# A minibinder's interface with a Sinomonas HPt domain

The starting design was a 70-residue helical minibinder set against an HPt domain-containing protein from Sinomonas. All structures and changes in binding described here were computed, not measured.

Target sequence: MSTKETVVTAPGIVSERAGGVQPLINPAALQILAEDVGPETAASFSRAFVRLWPRRRDSLIAALGQDDYAAAHDAALSLRTSSAMVGASRLAGLAGQLERCLRAEGTAAATRFLPSILECGPHTLSRLSNDSGS

Starting binder sequence: MSNEEWYEYLVELAKRLVKEGKSDEYVAAEVVKEFKKNPELSGMKLIKLLKKNGVPKSTRAQVALALAPL

The binder leaned mainly on its third and fourth helices. From helix 3, M44 lay against target I32, L33 and M85, I47 against D36 and V37, and K51 formed a salt bridge with D36. Helix 4 ran from target D36 and V37 past T41 to F45, R56 and M85. Binder F35, in helix 2, rested on target T81, while the loop residue P39 met target H73, L77 and R80. Each step was made on the incumbent, the best design so far, and compared with it.

## Along helix 4

The first substitution, R60Y, left the ranking about level and was not kept. Tyrosine preserved arginine's hydrogen bond to the target D36 backbone and added packing against V37, but binder I47 and A64 lost touch with that valine. The gains and losses may have cancelled.

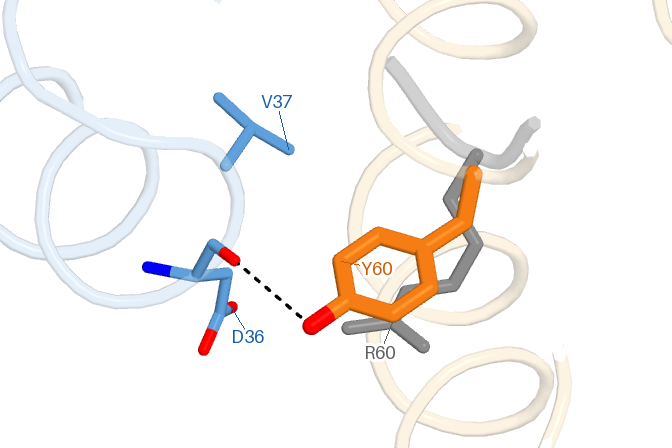
R60Y beside target D36 and V37, with the old side chain gray, the new one orange and target residues blue. Each close-up shows one of several predicted models, with close polar atoms joined by dashes; the text goes by what most predictions agree on, which may be fewer bonds.

L67Y underperformed in silico. Leucine had touched target M85; tyrosine also reached F45 and T81, and its backbone bonded to R56. Binder I47 and A64 again left target V37, suggesting that accommodating the ring disturbed the fit further along the helix.

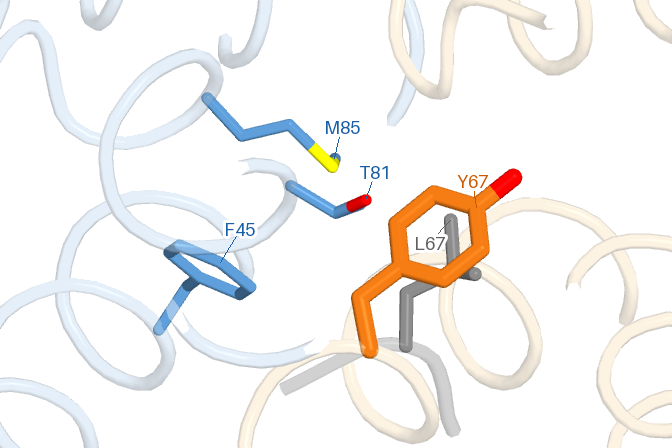
L67Y with target F45, T81 and M85.

Predicted affinity was lower with A68D. Aspartate kept alanine's contact with target F45, added S82 and replaced a backbone hydrogen bond to R56 with a salt bridge. That pairing perhaps failed to repay the cost of placing a charge beside a hydrophobic ring, and binder L70 also lost its bond to target S78.

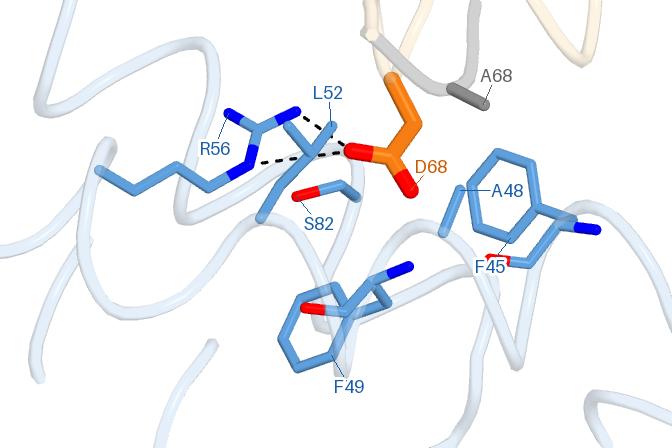
A68D among target F45, R56, S82 and their neighbours.

Combining R60Y with L65K ranked far worse. Arginine had bonded to the target D36 backbone and leucine had rested on T41, but the new complex could not be modelled reliably. Since R60Y alone had been neutral, the lysine, or its combination with tyrosine, was the likely cause.

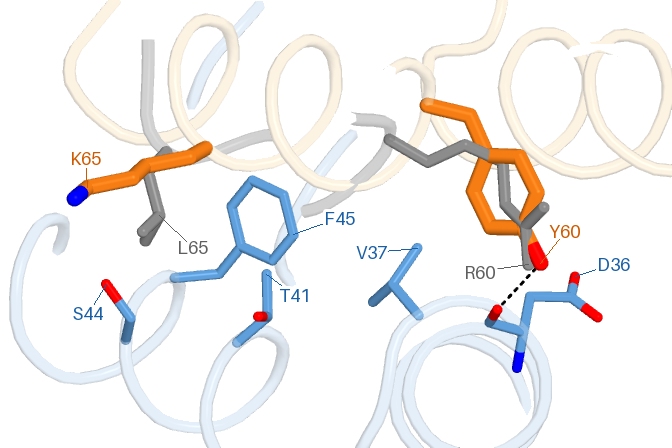
R60Y and L65K with target D36, V37, T41, S44 and F45.

With L67E, the modelled interaction became much weaker. Glutamate retained leucine's contact with target M85 and added T81, while binder L70 lost its bond to target S78. A carboxylate is costly to withdraw from water, and methionine probably offered little in return.

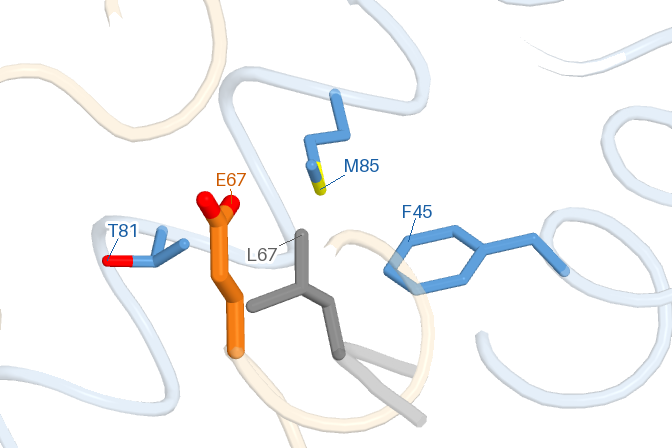
L67E near target F45, T81 and M85.

## Helices 2 and 3 and the connecting loop

K48M, in helix 3, made no appreciable difference to the ranking. Lysine and methionine both merely grazed target D36, so the charge apparently contributed little in this design.

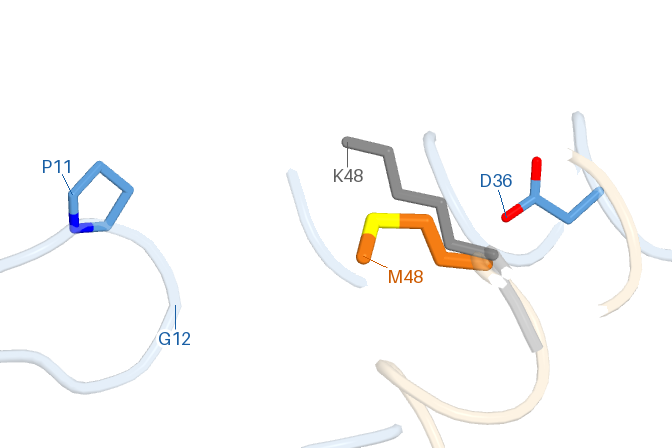
K48M with target P11, G12 and D36.

F35S sharply lowered predicted affinity. Phenylalanine had reached from helix 2 to target T81, whereas serine made no lasting contact, and other binder residues withdrew from target V37 and T41. The ring may have both covered the surface and steadied the binder's placement.

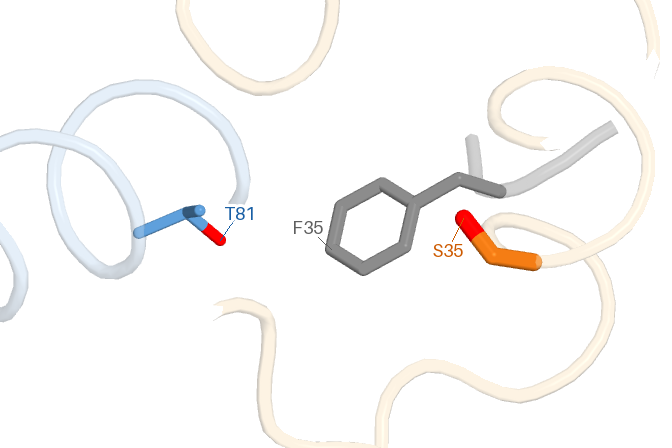
F35S beside target T81.

The conservative I47L ranked on a par with the starting design, which remained the incumbent. Isoleucine's packing against target D36 and V37 gave way to glancing contacts. The salt bridge to D36 passed from binder K51 to R60, which may have compensated.

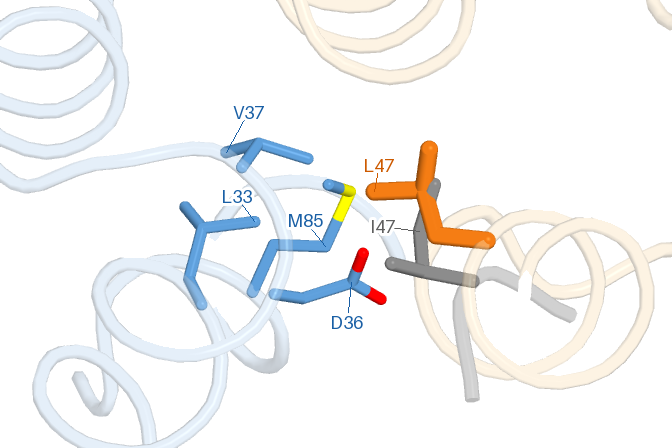
I47L with target L33, D36, V37 and M85.

A28G outperformed the starting design in silico and was carried forward. Neither alanine nor glycine at this helix 2 position touched the target consistently, so the contacts did not explain the gain.

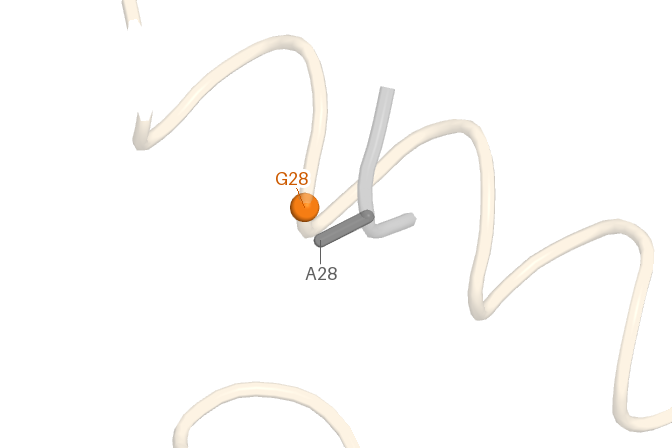
A28G, with no target residue close enough to be drawn.

The next step paired P39S with K57Q and ranked better, giving a new incumbent. In the loop, serine kept proline's contact with target L77 and made a backbone hydrogen bond to R80; in helix 4, glutamine lay against target V37 as lysine had. Binder F35 and L70 also engaged target T81. The R80 bond and the F35 contact had been present at the start but absent from the A28G model. A better-seated loop was plausible, although neither substitution was tested alone.

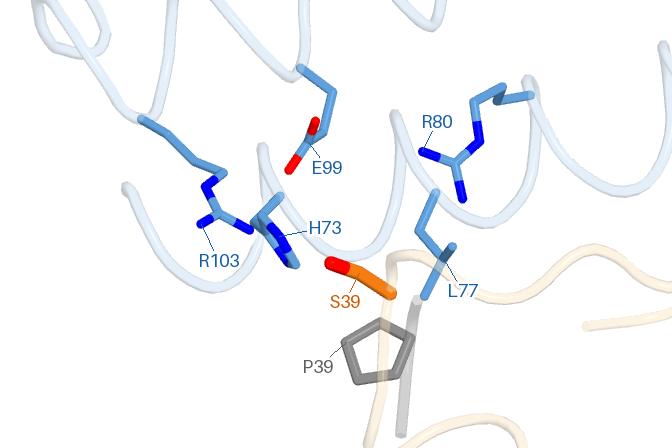
P39S with target H73, L77, R80, E99 and R103.

## Around target D36 and V37

Tried again on this incumbent, R60Y ranked far worse. As before, tyrosine retained the bond to the target D36 backbone and pressed against V37. This time binder K51 lost its packing against D36, and both I47 and Q57 lost theirs against V37, although Q57 gained a bond to its backbone. Competition between the ring and the new glutamine might explain why a once neutral substitution had become costly.

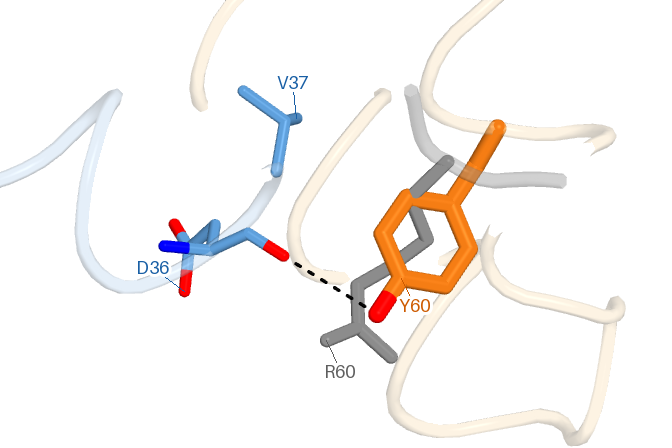
R60Y in the later design, beside target D36 and V37.

Together, L41I and A61V greatly weakened the modelled interaction. The loop residue at 41 lost its faint contact with target R80, while valine in helix 4 added target V37 to alanine's contact with T41. Binder I47 left V37 and L70 left target T81. Crowding at 61 or a reshaped loop could have been responsible.

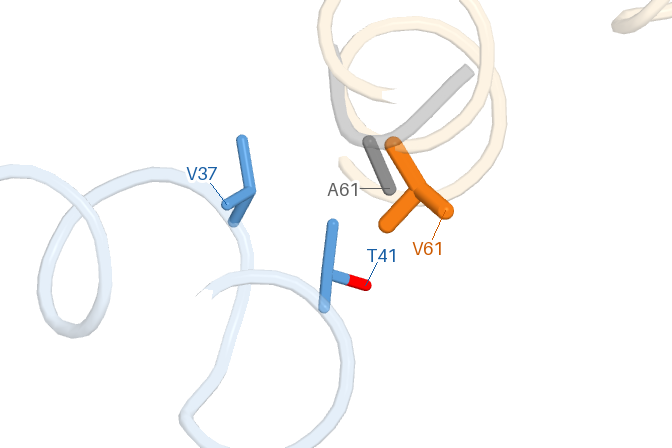
A61V with target V37 and T41.

R60N underperformed by a wide margin in silico. Asparagine lost the hydrogen bond to the target D36 backbone and only brushed V37, from which binder I47 also withdrew. Although polar, it was probably too short to span the gap that arginine had bridged.

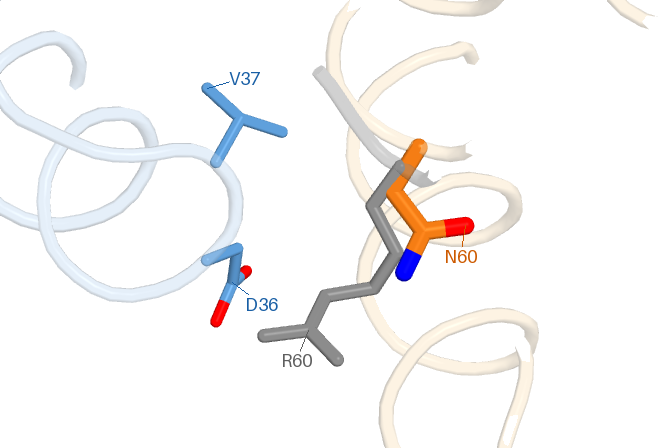
R60N near target D36 and V37.

Predicted affinity was essentially unchanged by K51A with A64L, and the pair was not kept. Removing the helix 3 lysine broke its salt bridge to target D36, but binder K48 formed one instead. Leucine in helix 4 extended alanine's contact with target V37 to L33 and F45, while binder F35 and S39 lost their holds on target T81 and R80. Opposing effects may have balanced.

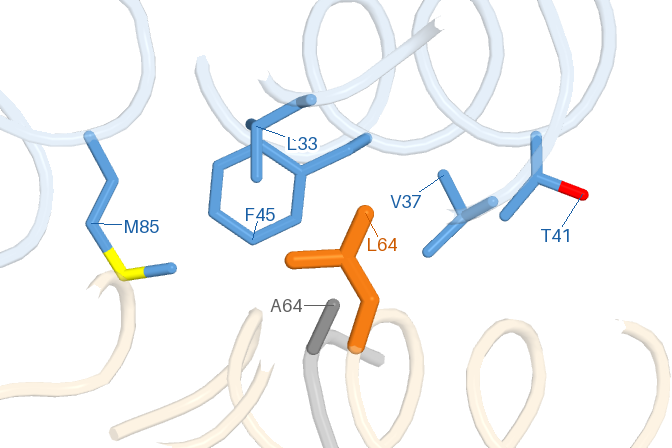
A64L among target L33, V37, T41, F45 and M85.

## The loop beside target L77

S39T ranked worse than the incumbent. Threonine still touched target L77 but lacked serine's backbone hydrogen bond to R80, and binder L70 parted from target T81. Its additional methyl group may have favored a different loop conformation.

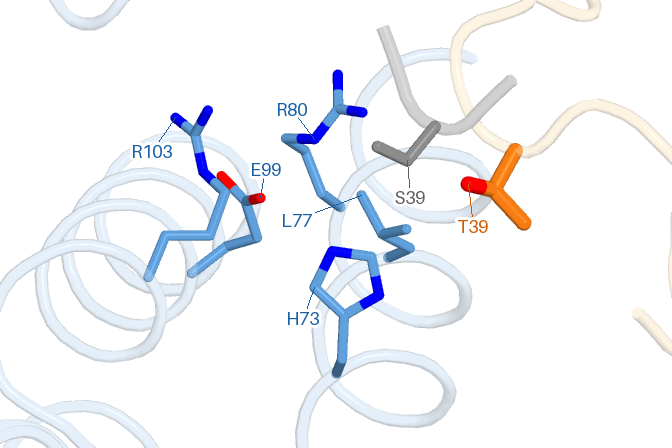
S39T with target H73, L77, R80, E99 and R103.

## From the central patch to the binder's C terminus

I47Y with A64V gave a much lower predicted affinity. Tyrosine kept target D36 but exchanged V37 for L33 and M85, while valine spread from V37 to L33, T41, F45 and M85. Binder M44 lost both L33 and M85, so the larger residues seemed to displace an existing partner from this hydrophobic patch. Their separate effects were unresolved.

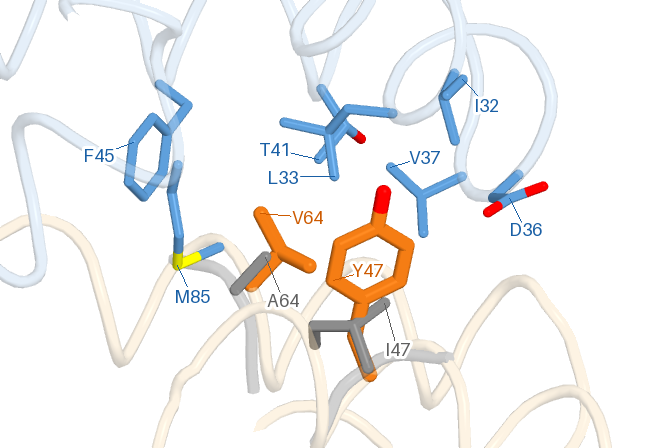
I47Y and A64V with target L33, D36, V37, F45, M85 and neighbouring residues.

R60F was expected to hurt binding severely. Phenylalanine lay against target V37, but its side chain could not replace arginine's hydrogen bond to the D36 backbone. Binder I47, Q57 and A64 all lost V37, suggesting that the ring also excluded its neighbours.

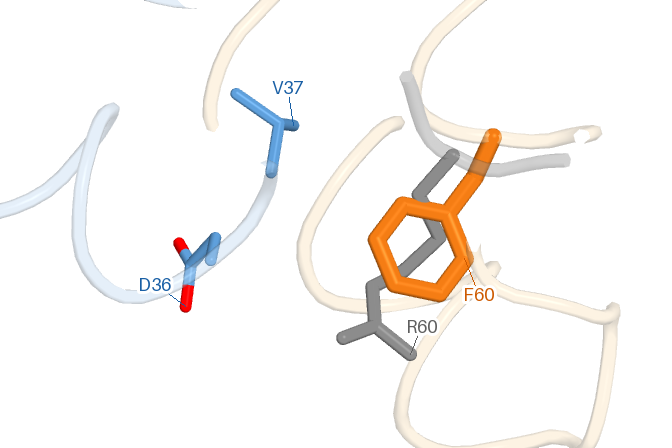
R60F beside target D36 and V37.

P69N, at the end of helix 4, strengthened the modelled interaction and was kept. Proline had skimmed target L52 and R56, and asparagine added only a slight contact with R51. Freeing the backbone from proline's ring may have let the terminus settle, since binder L70 bonded to target R56 in the resulting model.

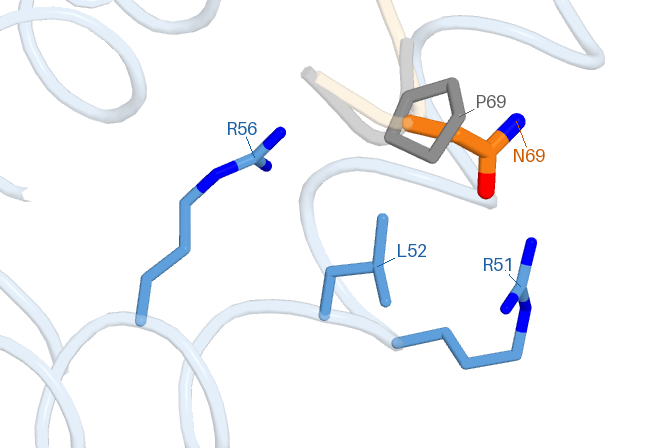
P69N with target R51, L52 and R56.

## The interface as a whole

The best design overall carried A28G, P39S, K57Q and P69N. It ranked far better than the start, and its interface was predicted with confidence.

Final binder sequence: MSNEEWYEYLVELAKRLVKEGKSDEYVGAEVVKEFKKNSELSGMKLIKLLKKNGVPQSTRAQVALALANL

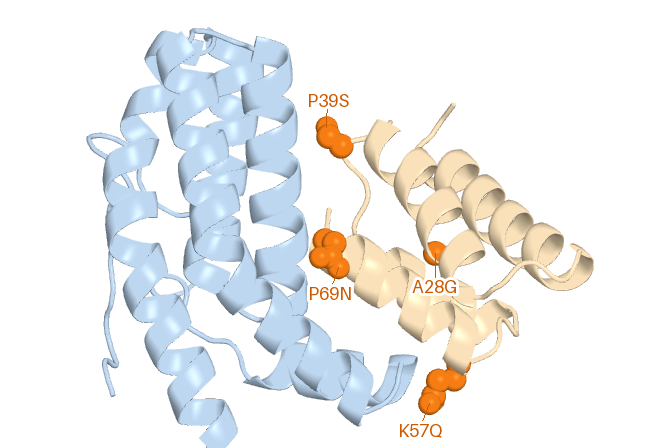
The final complex, with the target pale blue, the binder pale orange and side chains that differ from the start as orange spheres.

The predictions favored a binder that covered target L33, V37, T41, F45 and M85 with closely fitting nonpolar side chains: M44, I47, L65 and L67, interspersed with small alanines at 61, 64 and 68. Leucine was tolerated at 47, and at 64 alongside K51A. Target D36 was best served by the long arginine at binder position 60, which bonded to its backbone, and by a nearby positive charge such as K48 or K51. Elsewhere, the preferred design kept the aromatic F35 against target T81 and had a small serine at 39, introduced with Q57, which finally bonded to both target R80 and E99. Glycine at 28 and asparagine at 69 were favored despite little or no direct contact.

The predictions argued against acidic residues at binder positions 67 and 68, tyrosine at 67, rings or a short side chain at 60, serine at 35 and threonine at 39. Lysine at 65, isoleucine at 41, tyrosine at 47 and valine at 61 or 64 were suspect, though tested only in pairs. Added bulk often gained contacts at a neighbour's expense, especially around target V37, whereas the favored substitutions left the central packing in place.